# Antibody recognition of a putative Se/S carrier protein-like domain

A surface that mixes exposed hydrocarbon with charged groups poses a chemical problem: a binder must cover the nonpolar parts without depriving their polar neighbors of water or other partners. This largely helical site, on a putative Se/S carrier protein-like domain-containing protein from Bacillota, set leucine, methionine and alanine among carboxylates, amides and a lysine.

Target: MNKQEYLIITFHSLDDAMDLDAKQTISMQGRLIPKPSVIDAGCGMCFSCQNKEMEKWKIFLEENQIHYEKIVKVVF

Starting antibody Fv: VH: QVQLVQSGAEVKKPGASVKVSCKASGYNFTDYNMNWVRQAPRQGLEWMGMIGRSFGLARYAQKFKDRVTMTRDTSTSTVYMELSSLRSEDTAVYYCARLNYPDDDDTDDYWGQGTLVTVSS VL: DIVMTQTPLSLSVTPGQPASISCRSSESLPKPKAKEFLYWYLHKPGQPPQLLIYLVSNRASGVPDRFSGSGSGTDFTLKISRVEAEDVGVYYCMQSTRSPITFGGGTKVEIK

Predicted structure:
Amino acid sequence: MNKQEYLIITFHSLDDAMDLDAKQTISMQGRLIPKPSVIDAGCGMCFSCQNKEMEKWKIFLEENQIHYEKIVKVVF
Amino acid sequence: QVQLVQSGAEVKKPGASVKVSCKASGYNFTDYNMNWVRQAPRQGLEWMGMIGRSFGLARYAQKFKDRVTMTRDTSTSTVYMELSSLRSEDTAVYYCARLNYPDDDDTDDYWGQGTLVTVSS
Amino acid sequence: DIVMTQTPLSLSVTPGQPASISCRSSESLPKPKAKEFLYWYLHKPGQPPQLLIYLVSNRASGVPDRFSGSGSGTDFTLKISRVEAEDVGVYYCMQSTRSPITFGGGTKVEIK
């Protein structure tokens, strides 16, 4: 009923999504979710970020050598 | 007080399958992945694959991809590794391990006690 | 697959003397500004492997400060400043930058 804003990371492959899921930390955590219908992405699994700070996630992904497609804010 | 307790030693004939269990306790089971690592006699450590924290998705080393299946039962906090079409080269100690990426955590790795699987005719 | 090559294959060390173990990866582990997912393990007879060093140079909980790790790129080193009897076992480097996770071939450390 109530829509919420989410910070979502998309991937080119399931292996990349699983790589982030394996490397997440207490301060940079989230959950794999099925791709929301509002998102056009290659992989059917996405990562829903608990922390909504996009620049922190970009730094985290780069520091941990995690391959991803894009980071988007979406409402659903 | 994290513990990983594996099933007991097994003796198998070539061509059979083995299913090793790893029961986890002392933490929230679905918050962590589980890895499987083996060591054959006089050999090094060899990563076989992992079962992911999300949906029970698994990744396997290419060497084992056609013969290994990793599953879990969240109601019993147990991970399983099944290896089929066994050969004598599969004689090894098999470990489950919760490997952690301790960037901002103070938690180390946790390993099961190991399960000896012997494949002989 | 990233191949991890350890040298030497074995060390026989007089108690109290230093030891040094080298690990070389077939590909550079870090990219600019990236973490190096390089780990050191000790595997003692009859026990599971024990994490010693994570992310190149950080000691795991309870690991004595006589153990230290260093290196970057393709070349990594574990040093033991004064080898003790309890340090006997096989040492492995491991990388988790890229799937599959791979271990070095191991270095057996003995007391002579």
């Amino acid at each position: 009923m109530n829509k919420q804003e989410y910070l979502i990371i998309t991937f080119h492959s399931l292996d990349d999504a699983m790589d982030l899921d394996a490397k997440q930390t207490i301060s940079m955590q989230g959950r794999l979710i099925p791709k929301p219908s509002v998102i056009d992405a290659g992989c059917g699994m996405c990562f829903s970020c608990q922390n909504k700070e996009m620049e922190k996630w970009k730094i985290f992904l780069e520091e941990n050598q995690i391959h991803y497609e894009k980071i988007v804010k979406v409402v659903f | 007080q994290v513990q990983l307790v594996q099933s007991g030693a097994e003796v198998k004939k070539p061509g059979a399958s083995v299913k090793v269990s790893c029961k986890a306790s002392g933490y929230n089971f679905t918050d962590y992945n589980m890895n499987w690592v083996r060591q054959a006699p006089r050999q090094g450590l060899e990563w076989m694959g992992m079962i992911g924290r999300s949906f029970g998705l698994a990744r396997y080393a290419q060497k084992f991809k056609d013969r290994v299946t990793m599953t879990r039962d969240t109601s019993t906090s147990t991970v399983y590794m099944e290896l089929s079409s066994l050969r004598s080269e599969d004689t090894a100690v098999y470990y489950c391990a919760r490997l952690n990426y301790p960037d901002d955590d103070d938690t180390d790795d946790y390993w099961g006690q190991g399960t000896l699987v012997t494949v002989s005719s | 697959d990233i191949v991890m090559t350890q040298t030497p294959l074995s060390l026989s060390v007089t108690p109290g003397q230093p030891a040094s173990i080298s690990c070389r990866s077939s590909e550079s582990l870090p990219k600019p500004k990236a973490k190096e997912f390089l780990y050191w393990y000790l595997h003692k007879p009859g026990q599971p492997p024990q994490l010693l060093i994570y992310l190149v140079s950080n000691r795991a909980s309870g690991v004595p400060d006589r153990f230290s790790g260093s290196g970057s790129g393709t070349d990594f080193t574990l040093k033991i400043s004064r080898v003790e009897a309890e340090d006997v076992g096989v040492y492995y480097c491991m990388q988790s930058t890229r799937s599959p996770i791979t271990f070095g071939g191991g270095t057996k450390v003995e007391i002579k």

Residues are numbered sequentially along each chain shown. All complexes were modeled, and the binding outcomes were predicted from them rather than measured.

At the start, the heavy-chain loops lay against target residues from Leu14 to Ile26 and reached Leu32 and Met45. The light chain met target Lys23 and Glu63 through Gln65. Each variant was made from, and compared with, the best design up to that point, called the working design.

## 1. Light-chain P30L

The predicted effect of light-chain P30L, in CDR-L1, was positive. Proline had only grazed target Gln65, and leucine made no lasting contact, but neighboring light-chain Lys31 now rested against Gln65. Removing the proline ring may have freed the loop to settle differently. This variant became the working design.

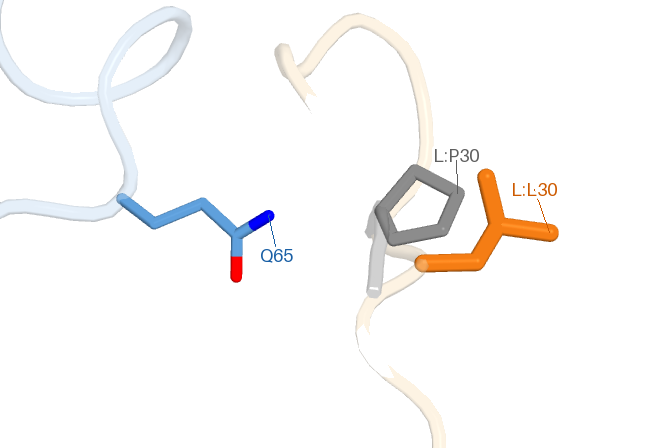
Light-chain P30L near target Gln65, with the old side chain gray, the new one orange and the target blue. Throughout, dashed lines are the polar contacts of just the one model drawn; the text goes by what most predictions agree on, which may be fewer bonds.

## 2. Heavy-chain F55L and R59Y

Heavy-chain F55L and R59Y, both in CDR-H2, were together inferior by the score. Phe55 had covered target Leu32 and Met45, whereas leucine reached only Leu32. Tyr59 stayed against target Met18 but lacked arginine's hydrogen bond to the target Asp15 backbone. Other contacts also rearranged, so neither substitution could be blamed alone. Neither was kept.

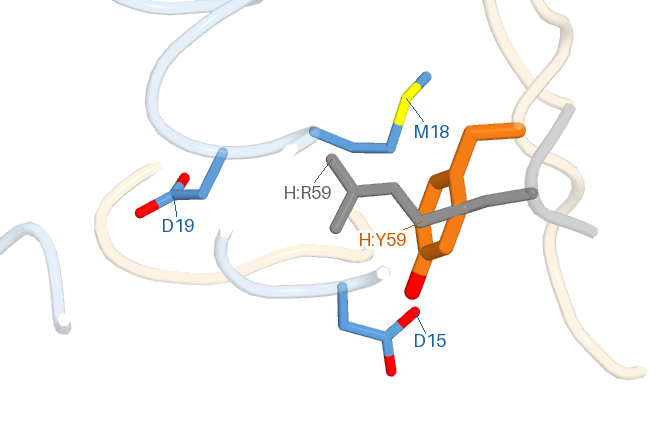
Heavy-chain R59Y with target Asp15, Met18 and Asp19.

## 3. Heavy-chain D104I and light-chain A34G

Combining heavy-chain D104I with light-chain A34G was computed to be unfavorable, and both were dropped. Position 104, in CDR-H3, had no stable target contact before or after. In CDR-L1, Ala34 had rested on target Glu63 and Gln65, which glycine merely brushed. The missing methyl group may have mattered, although heavy-chain Arg59 also lost its hydrogen bond to target Asp15.

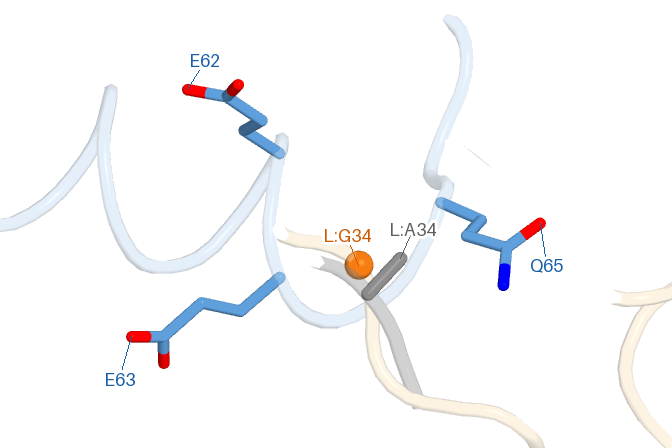
Light-chain A34G with target Glu62, Glu63 and Gln65.

## 4. Heavy-chain F55H and light-chain A34E

The variant carrying heavy-chain F55H and light-chain A34E was expected to be a much weaker binder and was set aside. It could not be placed reliably on the target, so only the former contacts offered clues. Polar histidine may have suited target Leu32 and Met45 poorly, and glutamate may have been repelled by target Glu63.

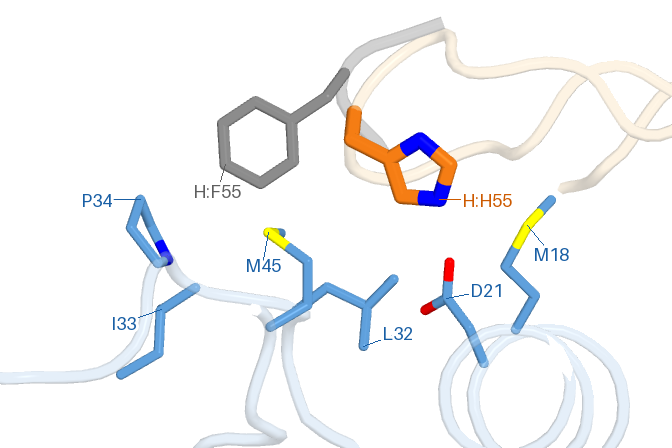
Heavy-chain F55H, laid onto the earlier pose, with target Met18, Asp21, Leu32, Ile33, Pro34 and Met45.

## 5. Heavy-chain N33H and light-chain K33G

Heavy-chain N33H with light-chain K33G was expected to enhance affinity. Local contacts explained little: histidine in CDR-H1 lay on target Ala22 as asparagine had, and the CDR-L1 position remained at the fringe, near target Glu63. Elsewhere, heavy-chain Leu57 gained contact with target Leu14, and heavy-chain Arg59 exchanged its hydrogen bond to the target Asp15 backbone for a salt bridge with that residue. The benefit may therefore have been indirect. Both substitutions entered the working design.

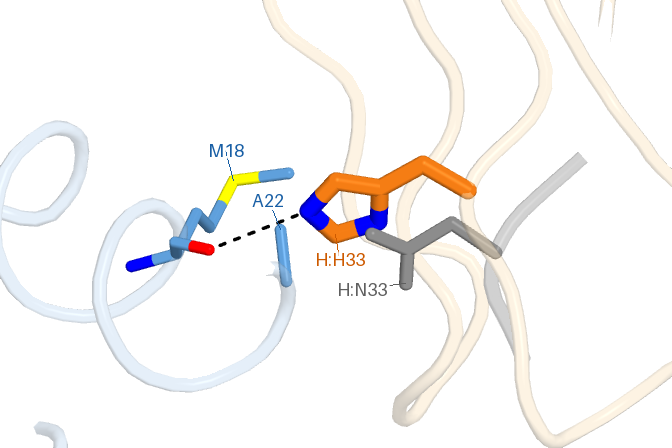
Heavy-chain N33H with target Met18 and Ala22.

## 6. Heavy-chain F55R

Heavy-chain F55R had a strongly negative predicted effect and was discarded. No dependable binding geometry emerged. Here the loss could be assigned to one position, probably because a charged guanidinium group is costly to desolvate against nonpolar target Leu32 and Met45.

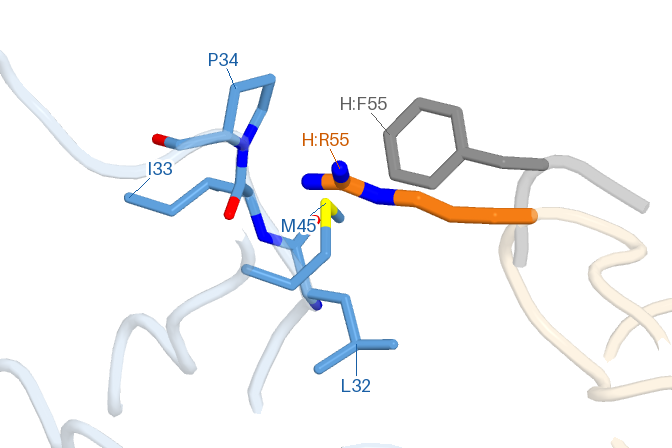
Heavy-chain F55R, laid onto the earlier pose, with target Leu32, Ile33, Pro34 and Met45.

## 7. Heavy-chain R53S and light-chain F37N

Heavy-chain R53S with light-chain F37N was far inferior by the score and was not retained. Arg53, in CDR-H2, had lain along target Asp21 and Gln24, and Phe37, in CDR-L1, against target Lys23 and Asn64. The smaller replacements plausibly removed packing from both chains, but the variant's placement was too uncertain to show this.

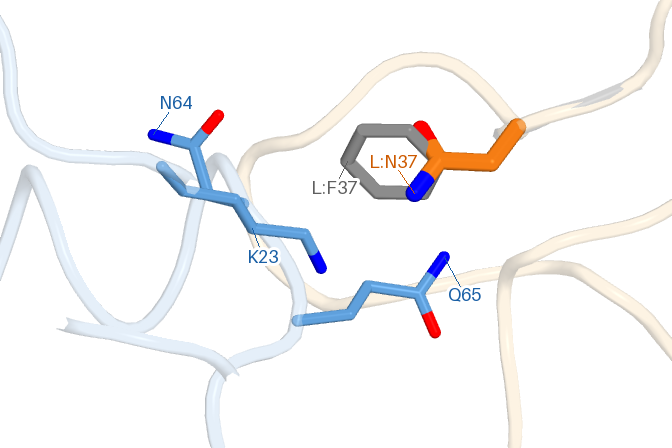
Light-chain F37N, superposed on the earlier pose, with target Lys23, Asn64 and Gln65.

## 8. Heavy-chain F55K and light-chain L30F

Together, heavy-chain F55K and light-chain L30F were expected to reduce affinity greatly. The antibody shifted: Lys55 kept target Met45 but lost Leu32, and heavy-chain Leu57 left target Leu14. Light-chain residue 30 only skimmed target Gln65 in either form. Charge on the nonpolar patch was the likelier cause, by analogy with F55R. The working design stood.

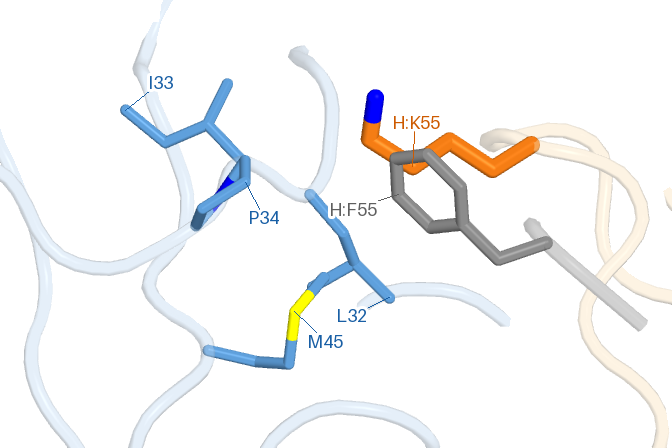
Heavy-chain F55K with target Leu32, Ile33, Pro34 and Met45.

## 9. Heavy-chain F55I

Heavy-chain F55I was computed to be unfavorable, so phenylalanine stayed. Isoleucine retained target Met45 but lost Leu32, the reverse of leucine in variant 2. Hydrophobicity alone was apparently insufficient; spanning both residues seemed to call for the broad phenyl ring.

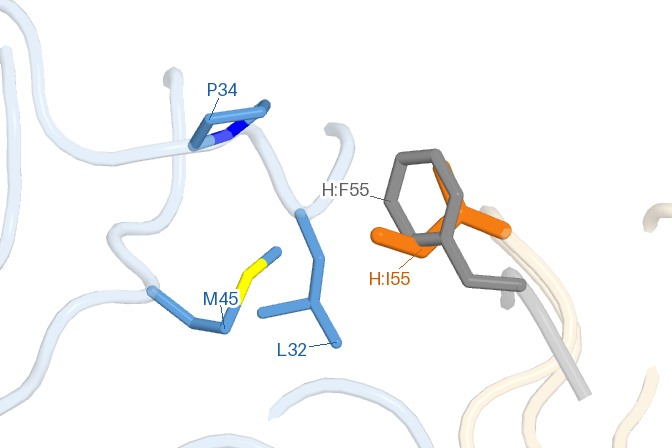
Heavy-chain F55I with target Leu32, Pro34 and Met45.

## 10. Heavy-chain R59Q

The predicted effect of heavy-chain R59Q was roughly neutral. Glutamine preserved the packing against target Asp15 and Met18 and replaced the Asp15 salt bridge with a hydrogen bond. An uncharged donor thus seemed adequate, though the working design retained arginine.

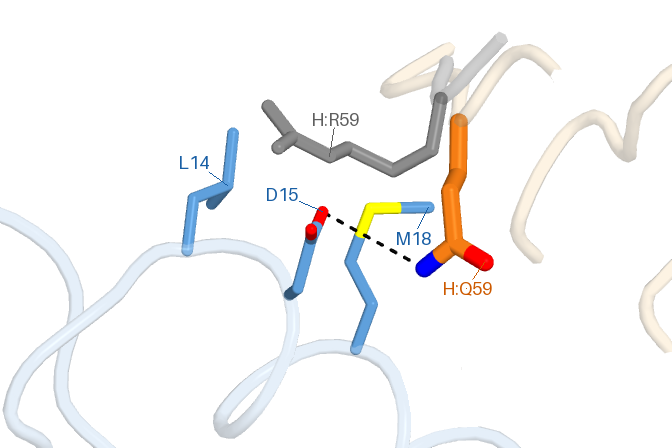
Heavy-chain R59Q with target Leu14, Asp15 and Met18.

## 11. Heavy-chain H33D and light-chain S99T

Heavy-chain H33D with light-chain S99T was expected to leave affinity about unchanged, and the pair was not adopted. Asp33 still lay on target Ala22, while the CDR-L3 substitution removed only a glancing contact with target Asp15. New hydrogen bonds from heavy-chain Arg53 to the target backbone at Asp21 and Ala22 may have offset packing lost at target Leu14 and Lys23.

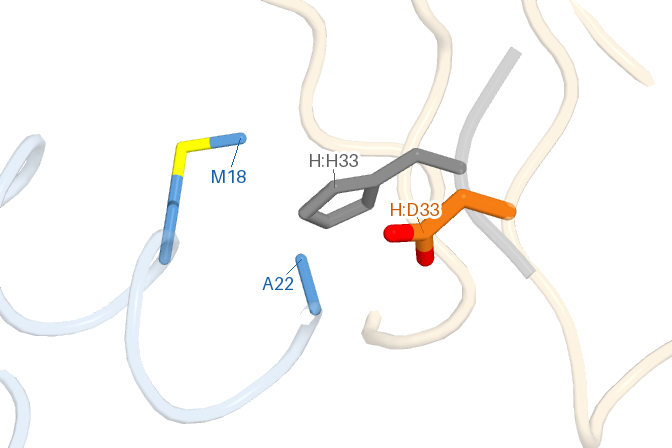
Heavy-chain H33D with target Met18 and Ala22.

## 12. Heavy-chain R53N and light-chain S99R

A much weaker binder was expected from heavy-chain R53N with light-chain S99R, and neither was carried forward. Asn53 hydrogen-bonded through its backbone to target Asp21 but lacked arginine's packing on Asp21 and Gln24. Light-chain Arg99 formed a salt bridge with target Asp19, which did not rescue the variant. As in variant 7, shortening heavy-chain residue 53 was a plausible but unisolated cause.

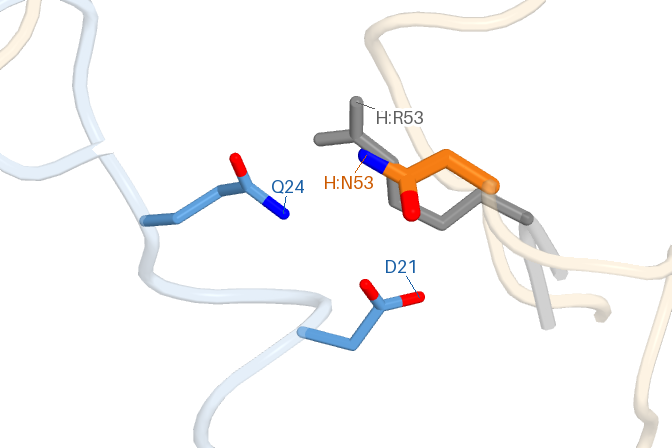
Heavy-chain R53N with target Asp21 and Gln24.

## 13. Heavy-chain S54Y and Y101W

Heavy-chain S54Y and Y101W were jointly computed to be highly unfavorable and were abandoned. Ser54, in CDR-H2, had hydrogen-bonded to target Asp21 while touching Leu32; Tyr101, in CDR-H3, had covered target Ala22 and Lys23. Either enlargement might have crowded the interface, but there was no trustworthy model of the complex to examine.

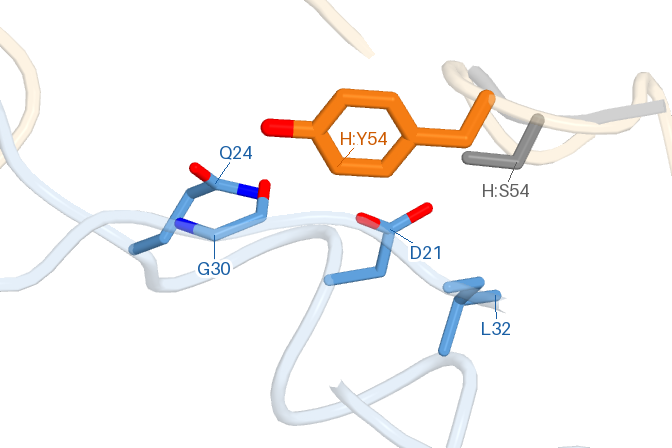
Heavy-chain S54Y, superposed on the earlier pose, with target Asp21, Gln24, Gly30 and Leu32.

## 14. Heavy-chain M50W and P102S

The variant with heavy-chain M50W and P102S was superior by the score and became the working design. In CDR-H2, Met50 had contacted target Met18, whereas the wider indole covered both Met18 and Ala22, a helical turn apart. In CDR-H3, residue 102 remained peripheral, but Asp105 gained packing on target Thr25 and a hydrogen bond to the target Ile26 backbone. Greater nonpolar burial, a relaxed loop or both could have contributed.

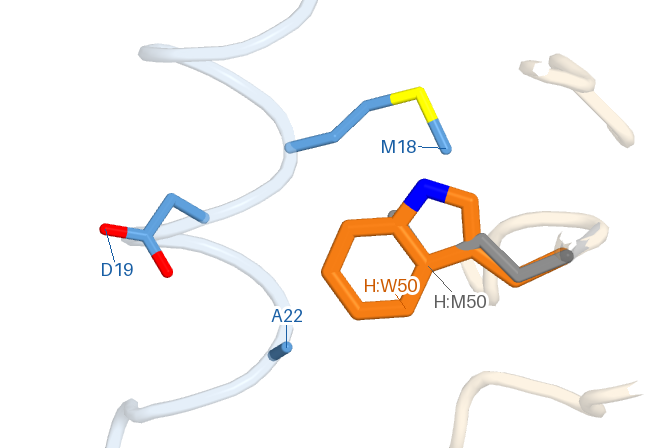
Heavy-chain M50W with target Met18, Asp19 and Ala22.

## 15. Light-chain K35L

Light-chain K35L, in CDR-L1, was expected to reduce affinity and was not kept. The backbone hydrogen bonds to target Glu63 and Gln65 survived, but the packing and hydrogen bond with Asn64 disappeared, as did some heavy-chain CDR-H3 contacts. Lacking lysine's reach and amino group, leucine was probably a poorer partner for that amide.

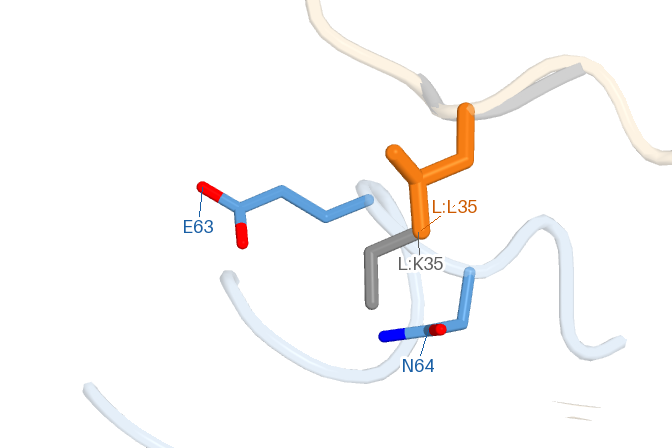
Light-chain K35L with target Glu63 and Asn64.

## What the predictions favored

Variant 14 was the best overall and was expected to be a far stronger binder than the start. It carried heavy-chain N33H, M50W and P102S with light-chain P30L and K33G, and its interface was modeled with confidence.

Final design: VH: QVQLVQSGAEVKKPGASVKVSCKASGYNFTDYHMNWVRQAPRQGLEWMGWIGRSFGLARYAQKFKDRVTMTRDTSTSTVYMELSSLRSEDTAVYYCARLNYSDDDDTDDYWGQGTLVTVSS VL: DIVMTQTPLSLSVTPGQPASISCRSSESLLKPGAKEFLYWYLHKPGQPPQLLIYLVSNRASGVPDRFSGSGSGTDFTLKISRVEAEDVGVYYCMQSTRSPITFGGGTKVEIK

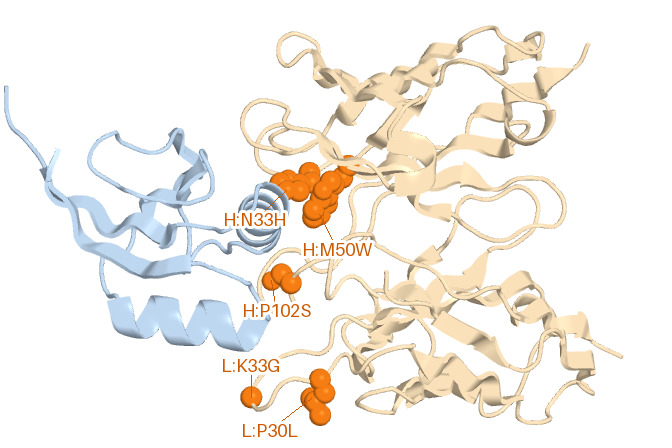
The final complex, with the target pale blue, the binder pale orange and side chains that differ from the start as orange spheres.

The clearest preference was for phenylalanine at heavy-chain position 55, spanning target Leu32 and Met45. Nearby, the favored heavy chain covered target Met18 and Ala22 with Trp50, and Ala22 and Lys23 with Tyr101. It met target Asp21 with a long Arg53 and a small, hydrogen-bonding Ser54. Evidence for these neighbors came only from paired substitutions. At heavy-chain position 59, arginine and glutamine served about equally as partners for target Asp15.

In the light chain, the predictions favored leucine over proline at position 30 and a long donor, Lys35, at target Asn64. Packing by light-chain Ala34 and Phe37 had less direct support.

They argued against positive charge or smaller aliphatic groups at heavy-chain position 55 and, more tentatively, against shortening heavy-chain Arg53 or enlarging Ser54 and Tyr101 together. Overall, they favored broad rings over the target's nonpolar patches, with hydrogen-bond donors preserved beside its carboxylates and amides.